Reading a Nanobody Interface on a Bacterial Stress Responsive Protein

The target is a stress responsive protein from Bacteroidota, and the sequence shown may be only one domain of it. Every claim about binding here, like every structure, comes from computation and not from the bench.

Target sequence: MVKHVVMWRFKDEANGNTKSENIKKTIEILQSLKGKIETLSSLETGENFNPSEAAFDLVLITTHPDKEGLDAYQTHPDHKEAGAFIGSVVSERVVTDFEF

The site is built mainly from two helical stretches, one running from Glu21 to Leu33 and the other from Asp78 to Ser88, with a loop around Asn15 beside them. It mixes acidic residues such as Glu28 and Glu81, basic Lys25, and nonpolar patches at Ile29, Ala84 and Phe85.

The binder is a nanobody, a single antibody domain that reaches its target largely through three loops, CDR1 to CDR3. Residues are numbered sequentially along each chain, not by an antibody scheme.

Starting nanobody: EVQLVESGGGLVQPGGSLRLSCTASGMTFGVNLLGWYRQAPGNQRELAATIFKSGITIYADSVKGRFTISRDKNTVYLQMNSLKPEDTAVYYCHLEIFEYGKDSEQYWGQGTQVTVSS

Predicted starting complex, target first:
Amino acid sequence: MVKHVVMWRFKDEANGNTKSENIKKTIEILQSLKGKIETLSSLETGENFNPSEAAFDLVLITTHPDKEGLDAYQTHPDHKEAGAFIGSVVSERVVTDFEF
Amino acid sequence: EVQLVESGGGLVQPGGSLRLSCTASGMTFGVNLLGWYRQAPGNQRELAATIFKSGITIYADSVKGRFTISRDKNTVYLQMNSLKPEDTAVYYCHLEIFEYGKDSEQYWGQGTQVTVSS
């Protein structure tokens, strides 16, 4: 199986919304992907509660059957829509993909 | 050329309903959100509701449960129920088009006044 871990830092304001509002919207959009994408085996989100210089604001953790399943997830139309919104409100993105 | 044609709005009493519509036309659009922002006197323009073609919706907390957005291709409808005086604002149709690695392109309608007053 493959695990996809993404963390973001958000802009202080974007699209007429505060950082807090955009984090909430991002969580709603990401959670809406559950059950829409066949190769998305699980999806979890977590908002950081412990600020620090190294801290990010939001984590996404997904699992997929294999590397091909991850690719199918990332190229799915609903994922592309989610990614378009998220890309407009975030300042940084880091990713770790691994087999387990 | 992108054009946004809005309709709806007007004066209603508290507890009343209104339905807004907006049609976006022009070039073929990529990934986009189509919906409404609103601006009350003395305030900044804020999101009310917006929606992807897929039906994924985004609502402001202040309107959840009272407003319902729906979309048929490039036409969106905003059903506004249980209207409150606080909903009084100019409502602007808004199209936001996303491109990877760039700031979004945004287009605005002329706005329609919604007034909730006894």

In its modelled complex, binder Val31 (CDR1) rests against target Glu81 and Ala84, Phe52 (CDR2) against Glu81, Ile58 (CDR2) against Ile29, and Phe98 (CDR3) against Ala84 and Phe85. Ser54 hydrogen-bonds to Glu81, while Asp61 and Lys64 form salt bridges with Lys24 and Glu28. This design is the first template. A mutant replaces it only by being a better predicted binder.

1. What do two CDR3 mutations, glutamate 96 to leucine and phenylalanine 98 to tryptophan, do together? In the template, Glu96 only grazes target Asn15, while Phe98 sits against Ala84 and Phe85. The mutant is a poorer predicted binder, and the template stays. The model settles on no reliable placement, so no new contacts can be read. One possible reason is that tryptophan is too bulky for the space phenylalanine fills, but the pair cannot be separated.

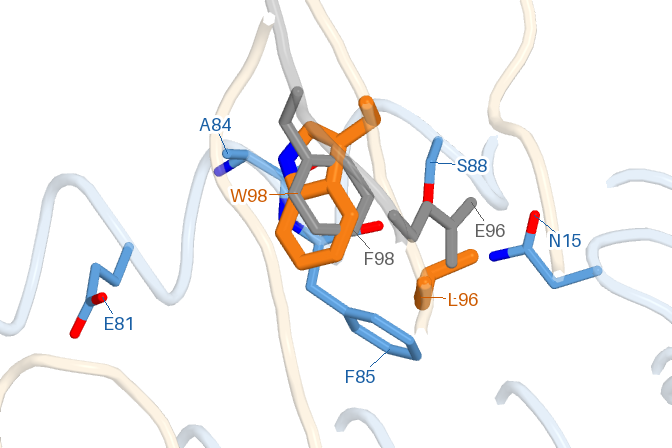
Close-up of phenylalanine 98 to tryptophan and glutamate 96 to leucine, with old side chains gray, new ones orange, and target residues Asn15, Glu81, Ala84, Phe85 and Ser88 blue. These views use one predicted model apiece and draw its polar contacts as dashes; the description keeps to bonds found in a majority of the models.

2. Ser54 in CDR2 hydrogen-bonds to target Glu81. Would an acid do as well there, with serine 54 to aspartate as the only mutation? Predicted binding is weaker, and the template is kept. The modelled pose is too uncertain to show what Asp54 touches. Aspartate and Glu81 are both normally negative, so repulsion between them is a likely cause.

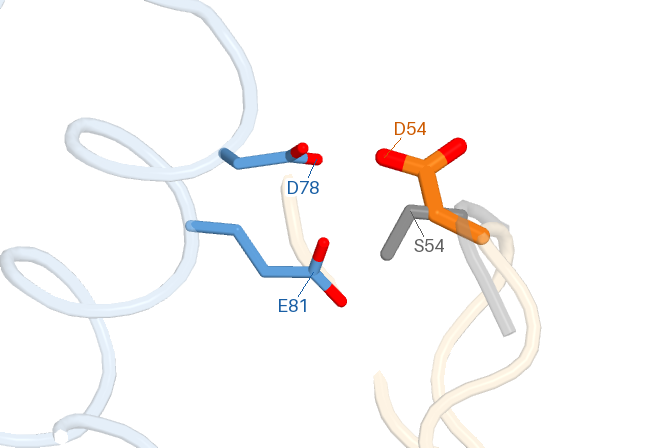
Close-up of serine 54 to aspartate, with target residues Asp78 and Glu81.

3. How does the interface respond when phenylalanine 52 becomes asparagine and phenylalanine 98 becomes isoleucine? The first ring lies on target Glu81, the second on Ala84 and Phe85. This mutant, too, is a poorer predicted binder, so the template does not change. Its pose is not dependable enough to assign contacts. Both mutations remove an aromatic ring and the first also adds polarity, which may cost nonpolar contact, though the share of each is unknown.

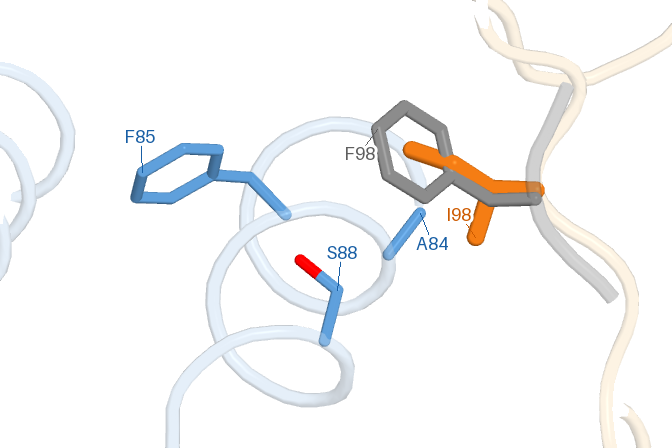
Close-up of phenylalanine 98 to isoleucine, the mutant laid onto the template's pose, with target residues Ala84, Phe85 and Ser88.

4. Can proline stand in for the ring at position 98? The single mutation is phenylalanine 98 to proline, at the CDR3 residue that meets target Ala84 and Phe85. The prediction is for weaker binding than the template's, and the template carries on. Once more the model gives no trustworthy pose. Proline is smaller, not aromatic, and restricts the backbone, so it probably cannot fill phenylalanine's role.

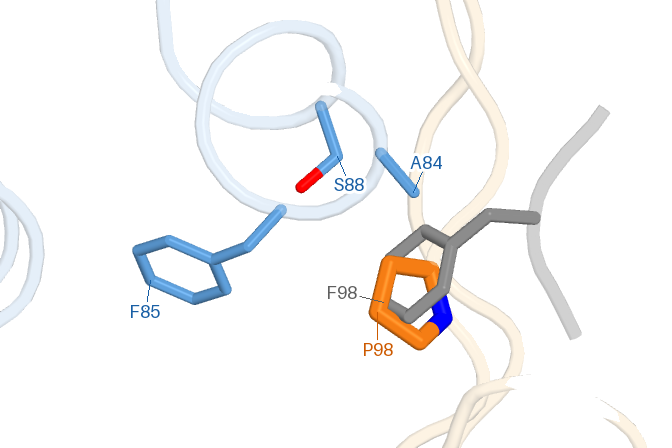
Close-up of phenylalanine 98 to proline, with target residues Ala84, Phe85 and Ser88.

5. Suppose phenylalanine 52 to leucine is made alone, keeping a nonpolar side chain where CDR2 meets target Glu81. Is that enough? The mutant ranks as a poorer predicted binder, and the template remains. Where Leu52 would sit is unclear from the model. Since leucine is also nonpolar, loss of oily character does not account for the result, and the contacts offer no clear explanation.

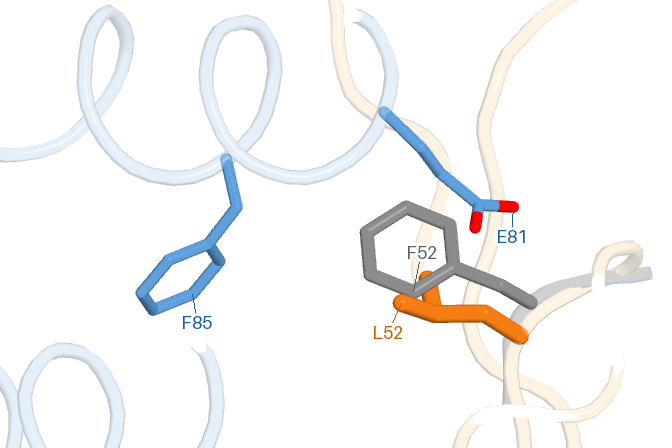
Close-up of phenylalanine 52 to leucine, with target residues Glu81 and Phe85.

6. What follows from leucine 33 to methionine, a swap of one nonpolar side chain for another in CDR1? Leu33 makes only slight contact with target Phe85. Here the mutant is a better predicted binder, and it becomes the template. Met33 now rests firmly against Phe85, and a backbone-to-backbone hydrogen bond appears between binder Gly101 and target Gly87. Methionine's longer, more flexible chain probably helps it reach the ring.

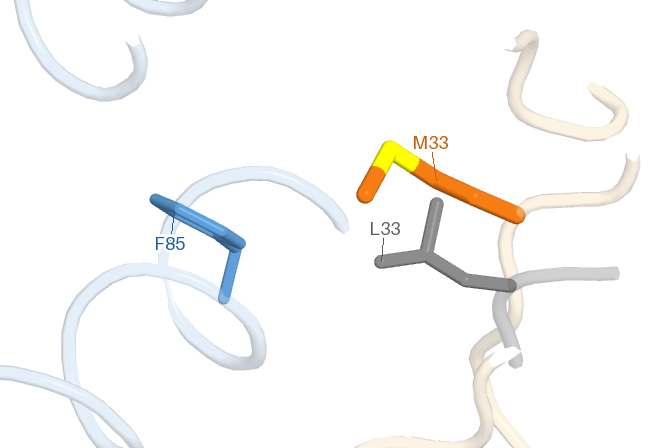
Close-up of leucine 33 to methionine, with target residue Phe85.

7. Two distant mutations come next: phenylalanine 29 to threonine in CDR1 and glutamine 106 to asparagine in CDR3. What do they do to the new template? Phe29 has no steady target contact, while the side chain of Gln106 hydrogen-bonds to the backbone of Asn15. Predicted binding is much weaker, and the template stands. No reliable pose emerges. Asparagine's shorter side chain may fall short of Asn15, but the effect of losing Phe29 cannot be ruled out.

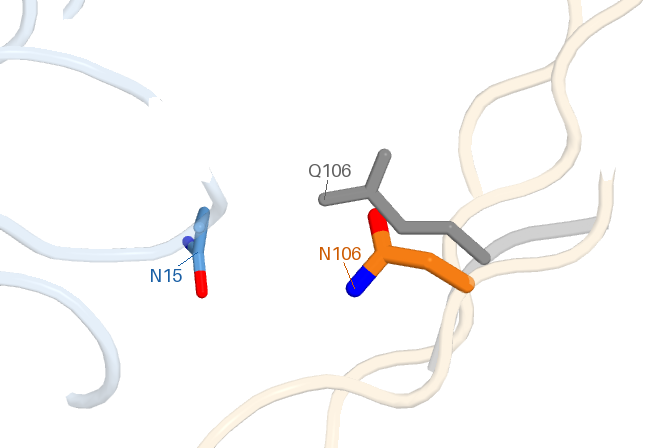
Close-up of glutamine 106 to asparagine, with target residue Asn15.

8. How much side chain can be trimmed from CDR2 and CDR3 at once, with serine 54 to glycine and phenylalanine 98 to valine? Ser54 bonds to target Glu81 through both backbone and side chain, and Phe98 covers Ala84 and Phe85. The result is a poorer predicted binder, leaving the template in place. The nanobody settles in a different pose, where Gly54 keeps only the backbone hydrogen bond and Val98 reaches Ala84 but not Phe85. Less side chain plausibly means less contact, with neither mutation isolated.

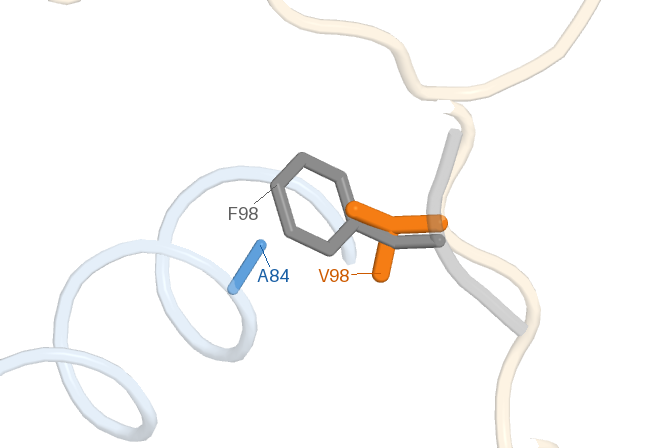
Close-up of phenylalanine 98 to valine, the old binder laid onto the new pose, with target residue Ala84.

9. What if tyrosine 59 becomes asparagine while serine 104 becomes glycine? Tyr59 (CDR2) just brushes target Glu28; Ser104 (CDR3) hydrogen-bonds to Asn15 through both backbone and side chain. Binding is predicted to be weaker, and the template holds. Asn59 still brushes Glu28, and Gly104 keeps its backbone bond to Asn15 but has no side chain to make the other. That lost bond may matter, though the two mutations are not separated.

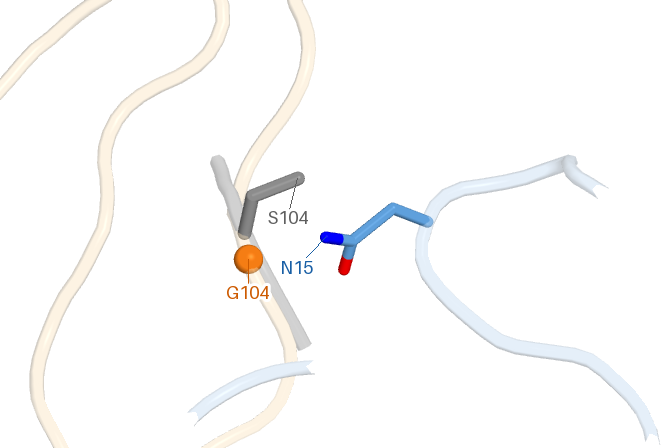
Close-up of serine 104 to glycine, with target residue Asn15.

10. Can CDR2 accept a charge where it has an oily side chain? The mutations are isoleucine 56 to arginine and tyrosine 59 to phenylalanine; Ile56 lies against target Ile29 and Asp78, and Tyr59 brushes Glu28. The mutant is a much poorer predicted binder, so the template is retained. Its placement cannot be trusted. A large, charged arginine likely suits the nonpolar contact with Ile29 badly, even with acidic Asp78 nearby.

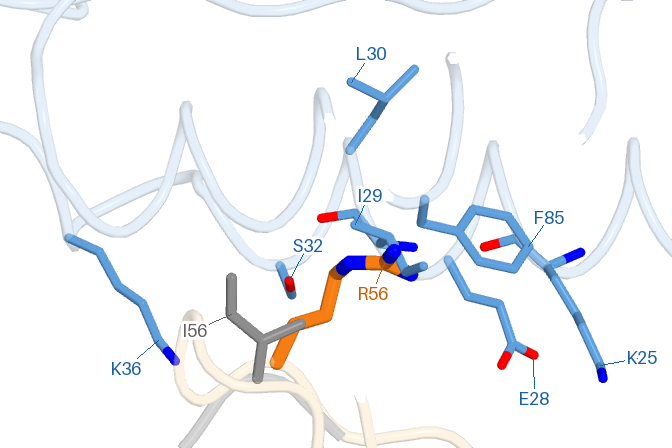
Close-up of isoleucine 56 to arginine, the mutant laid onto the template's pose, with target residues Lys25, Glu28, Ile29, Leu30, Ser32, Lys36 and Phe85.

11. Is there room in CDR3 for larger residues, with glycine 101 to histidine and serine 104 to tyrosine? Gly101 shares a backbone-to-backbone hydrogen bond with target Gly87, and Ser104 bonds to Asn15 through backbone and side chain. Predicted binding drops a great deal, and the template is unchanged. The model finds no dependable pose. Added bulk at two close contacts is a reasonable suspect, but which residue matters more is unknown.

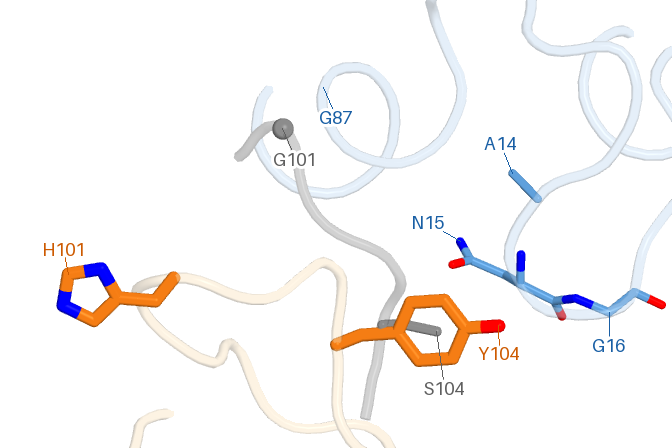
Close-up of serine 104 to tyrosine and glycine 101 to histidine, the mutant laid onto the template's pose, with target residues Ala14, Asn15, Gly16 and Gly87.

12. What happens when valine 31 becomes asparagine and phenylalanine 52 becomes methionine? Val31 rests on target Glu81 and Ala84, and Phe52 on Ile29 and Glu81. This mutant is a better predicted binder and is the next template. Asn31 now touches its two neighbors only lightly, while Met52 keeps both of its contacts. Elsewhere, binder Glu96 gains a salt bridge with Lys25, and Ile56 trades Asp78 for Ser32. The new salt bridge may contribute, but the contacts do not show which mutation brings it.

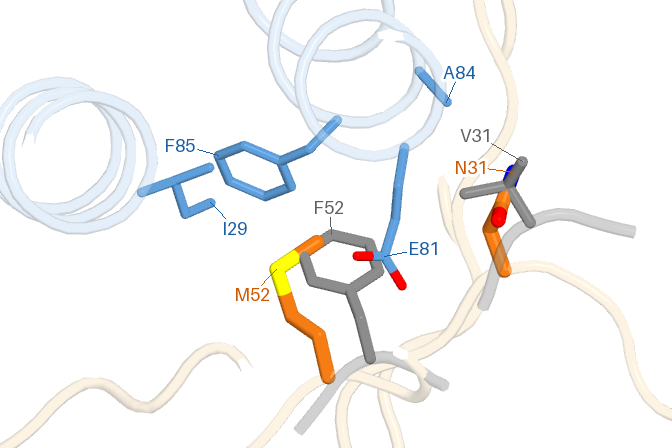
Close-up of phenylalanine 52 to methionine and valine 31 to asparagine, with target residues Ile29, Glu81, Ala84 and Phe85.

13. Next, aspartate 103 is changed to glutamate and serine 104 to glycine. What becomes of the end of CDR3? Asp103 forms a salt bridge with target Lys11, and Ser104 both bonds to and lies against Asn15. Binding is predicted to be stronger, and both mutations pass into the template. Glu103 gives up Lys11, but its side chain hydrogen-bonds to the backbone of Asn15; Gly104 keeps only its backbone bond to Asn15. Gln106 also gains contact with Gly16. Glutamate's extra length may help it reach Asn15, though the pair arrives together.

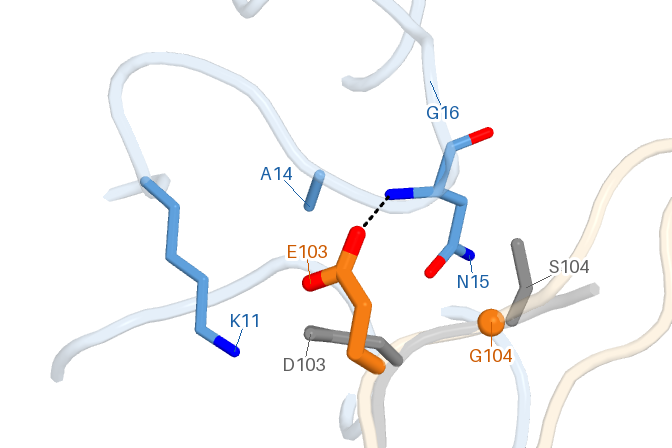
Close-up of aspartate 103 to glutamate and serine 104 to glycine, with target residues Lys11, Ala14, Asn15 and Gly16.

14. Does the sign of the charge at position 96 matter? Glutamate 96 to lysine is tested with lysine 102 to glycine. Glu96 forms a salt bridge with target Lys25 and hydrogen bonds to Asn15 and Asn17, whereas Lys102 has only faint contact with Asn15 and Ser88. The mutant is a far poorer predicted binder, and the template survives. No firm pose is found. Lysine would put positive charge near positive Lys25, a probable source of repulsion, although Lys102 changes as well.

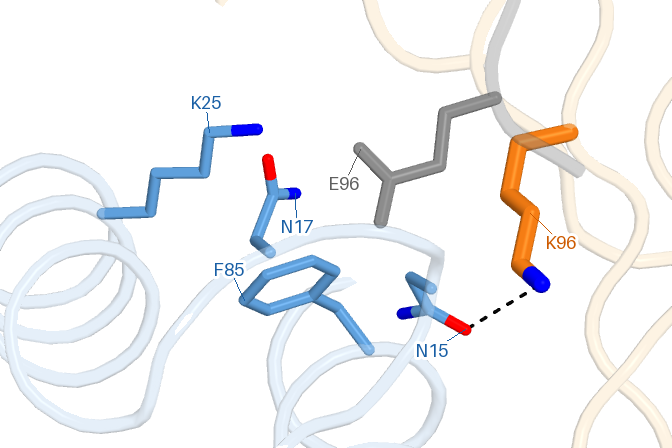
Close-up of glutamate 96 to lysine, with target residues Asn15, Asn17, Lys25 and Phe85.

15. Would arginine, with a different positive group, fare otherwise? Here glutamate 96 to arginine is joined by glycine 101 to alanine. Glu96 has the same bonds to target Lys25, Asn15 and Asn17, and Gly101 has its backbone bond with Gly87. Predicted binding is again much weaker, and the template is not replaced. The pose remains unresolved. Like charges at Arg96 and Lys25 offer a likely explanation, but the part played by Ala101 is unknown.

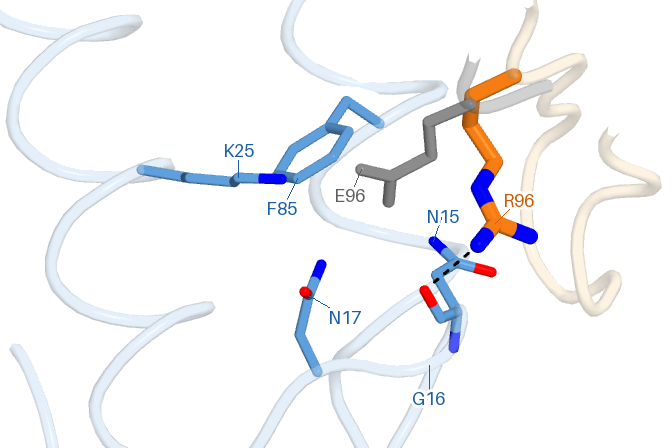
Close-up of glutamate 96 to arginine, with target residues Asn15, Gly16, Asn17, Lys25 and Phe85.

16. What if phenylalanine 98 to asparagine is made alone, putting a small polar group against target Ala84 and Phe85? The outcome is a much poorer predicted binder, and the template stays put. Asn98 still meets both residues, yet contacts vanish elsewhere: binder Met33 leaves Lys25, and Tyr37 loses its hydrogen bond to and its contact with Glu21. A polar side chain probably suits this nonpolar patch less well than a ring does.

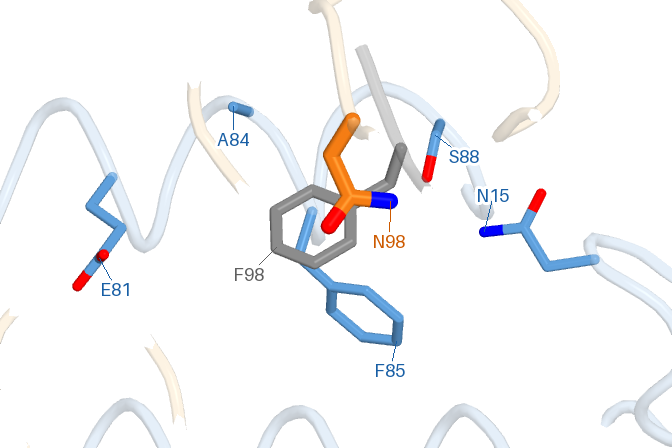
Close-up of phenylalanine 98 to asparagine, with target residues Asn15, Glu81, Ala84, Phe85 and Ser88.

17. Finally, how does the template take glutamate 99 to leucine together with glutamine 106 to asparagine? Glu99 lightly touches target Ala84 and Ser88. Gln106 hydrogen-bonds to Asn17 and to the backbone of Asn15, and lies against Asn15 and Gly16. The mutant is a poorer predicted binder, so the template is final. Leu99 touches the same two residues just as lightly; Asn106 keeps the bond to Asn15's backbone but loses the rest. Its shorter side chain may explain those losses, if not the whole result.

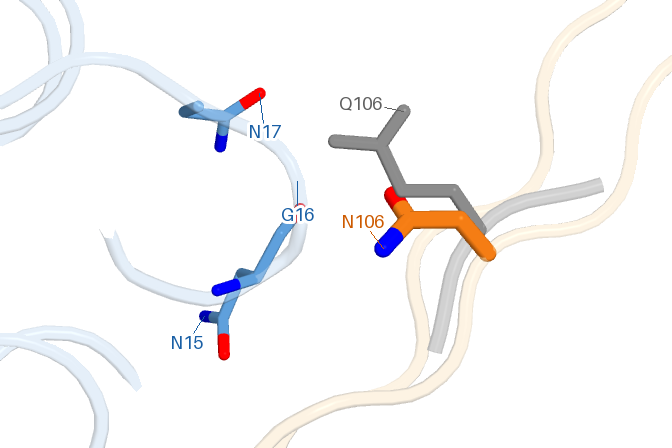
Close-up of glutamine 106 to asparagine, with target residues Asn15, Gly16 and Asn17.

The overall best is therefore the mutant from paragraph 13, a much better predicted binder than the starting design. It carries Asn31, Met33, Met52, Glu103 and Gly104.

Final nanobody: EVQLVESGGGLVQPGGSLRLSCTASGMTFGNNMLGWYRQAPGNQRELAATIMKSGITIYADSVKGRFTISRDKNTVYLQMNSLKPEDTAVYYCHLEIFEYGKEGEQYWGQGTQVTVSS

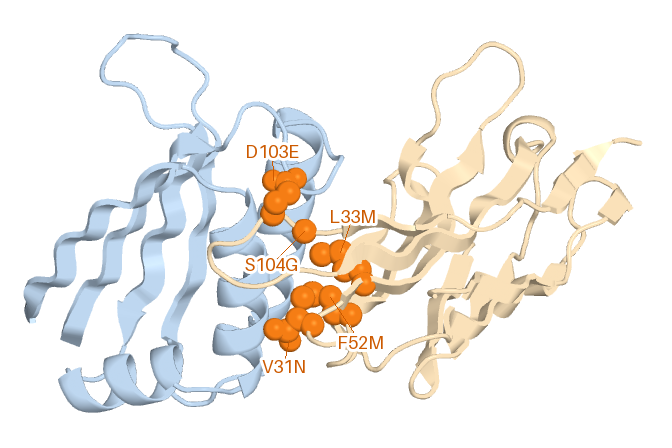
The whole final complex, with the target pale blue, the binder pale orange, and the side chains that differ from the start shown as orange spheres.

What does this target want from a binder? At position 98, facing Ala84 and Phe85, the predictions favor phenylalanine: all five replacements rank lower, and proline and asparagine do so on their own. Methionine at 33 is favored beside Phe85, the one gain that rests on a single mutation. Position 52 is subtler: leucine alone does worse, while methionine does better in company with Asn31. Nonpolar Ile56 and Ile58 suit Ile29, and the one test of a charge at 56, made alongside another mutation, goes badly.

Near Glu81, the predictions favor a small, uncharged serine at 54 and advise against an added acid. Near Lys25, they favor glutamate at 96; leucine, lysine and arginine all rank lower, though each comes with a second mutation. Around Asn15, the longer side chains of Glu103 and Gln106 look useful. Glycine at 104 is acceptable beside Glu103, but it appears in a weaker pair as well, so its own value is open. Glycine at 101 looks worth keeping for its backbone bond to Gly87, since both paired replacements do much worse. In short, the predictions favor a ring on the nonpolar patch, opposite charge at Lys25, and little bulk where the backbones meet.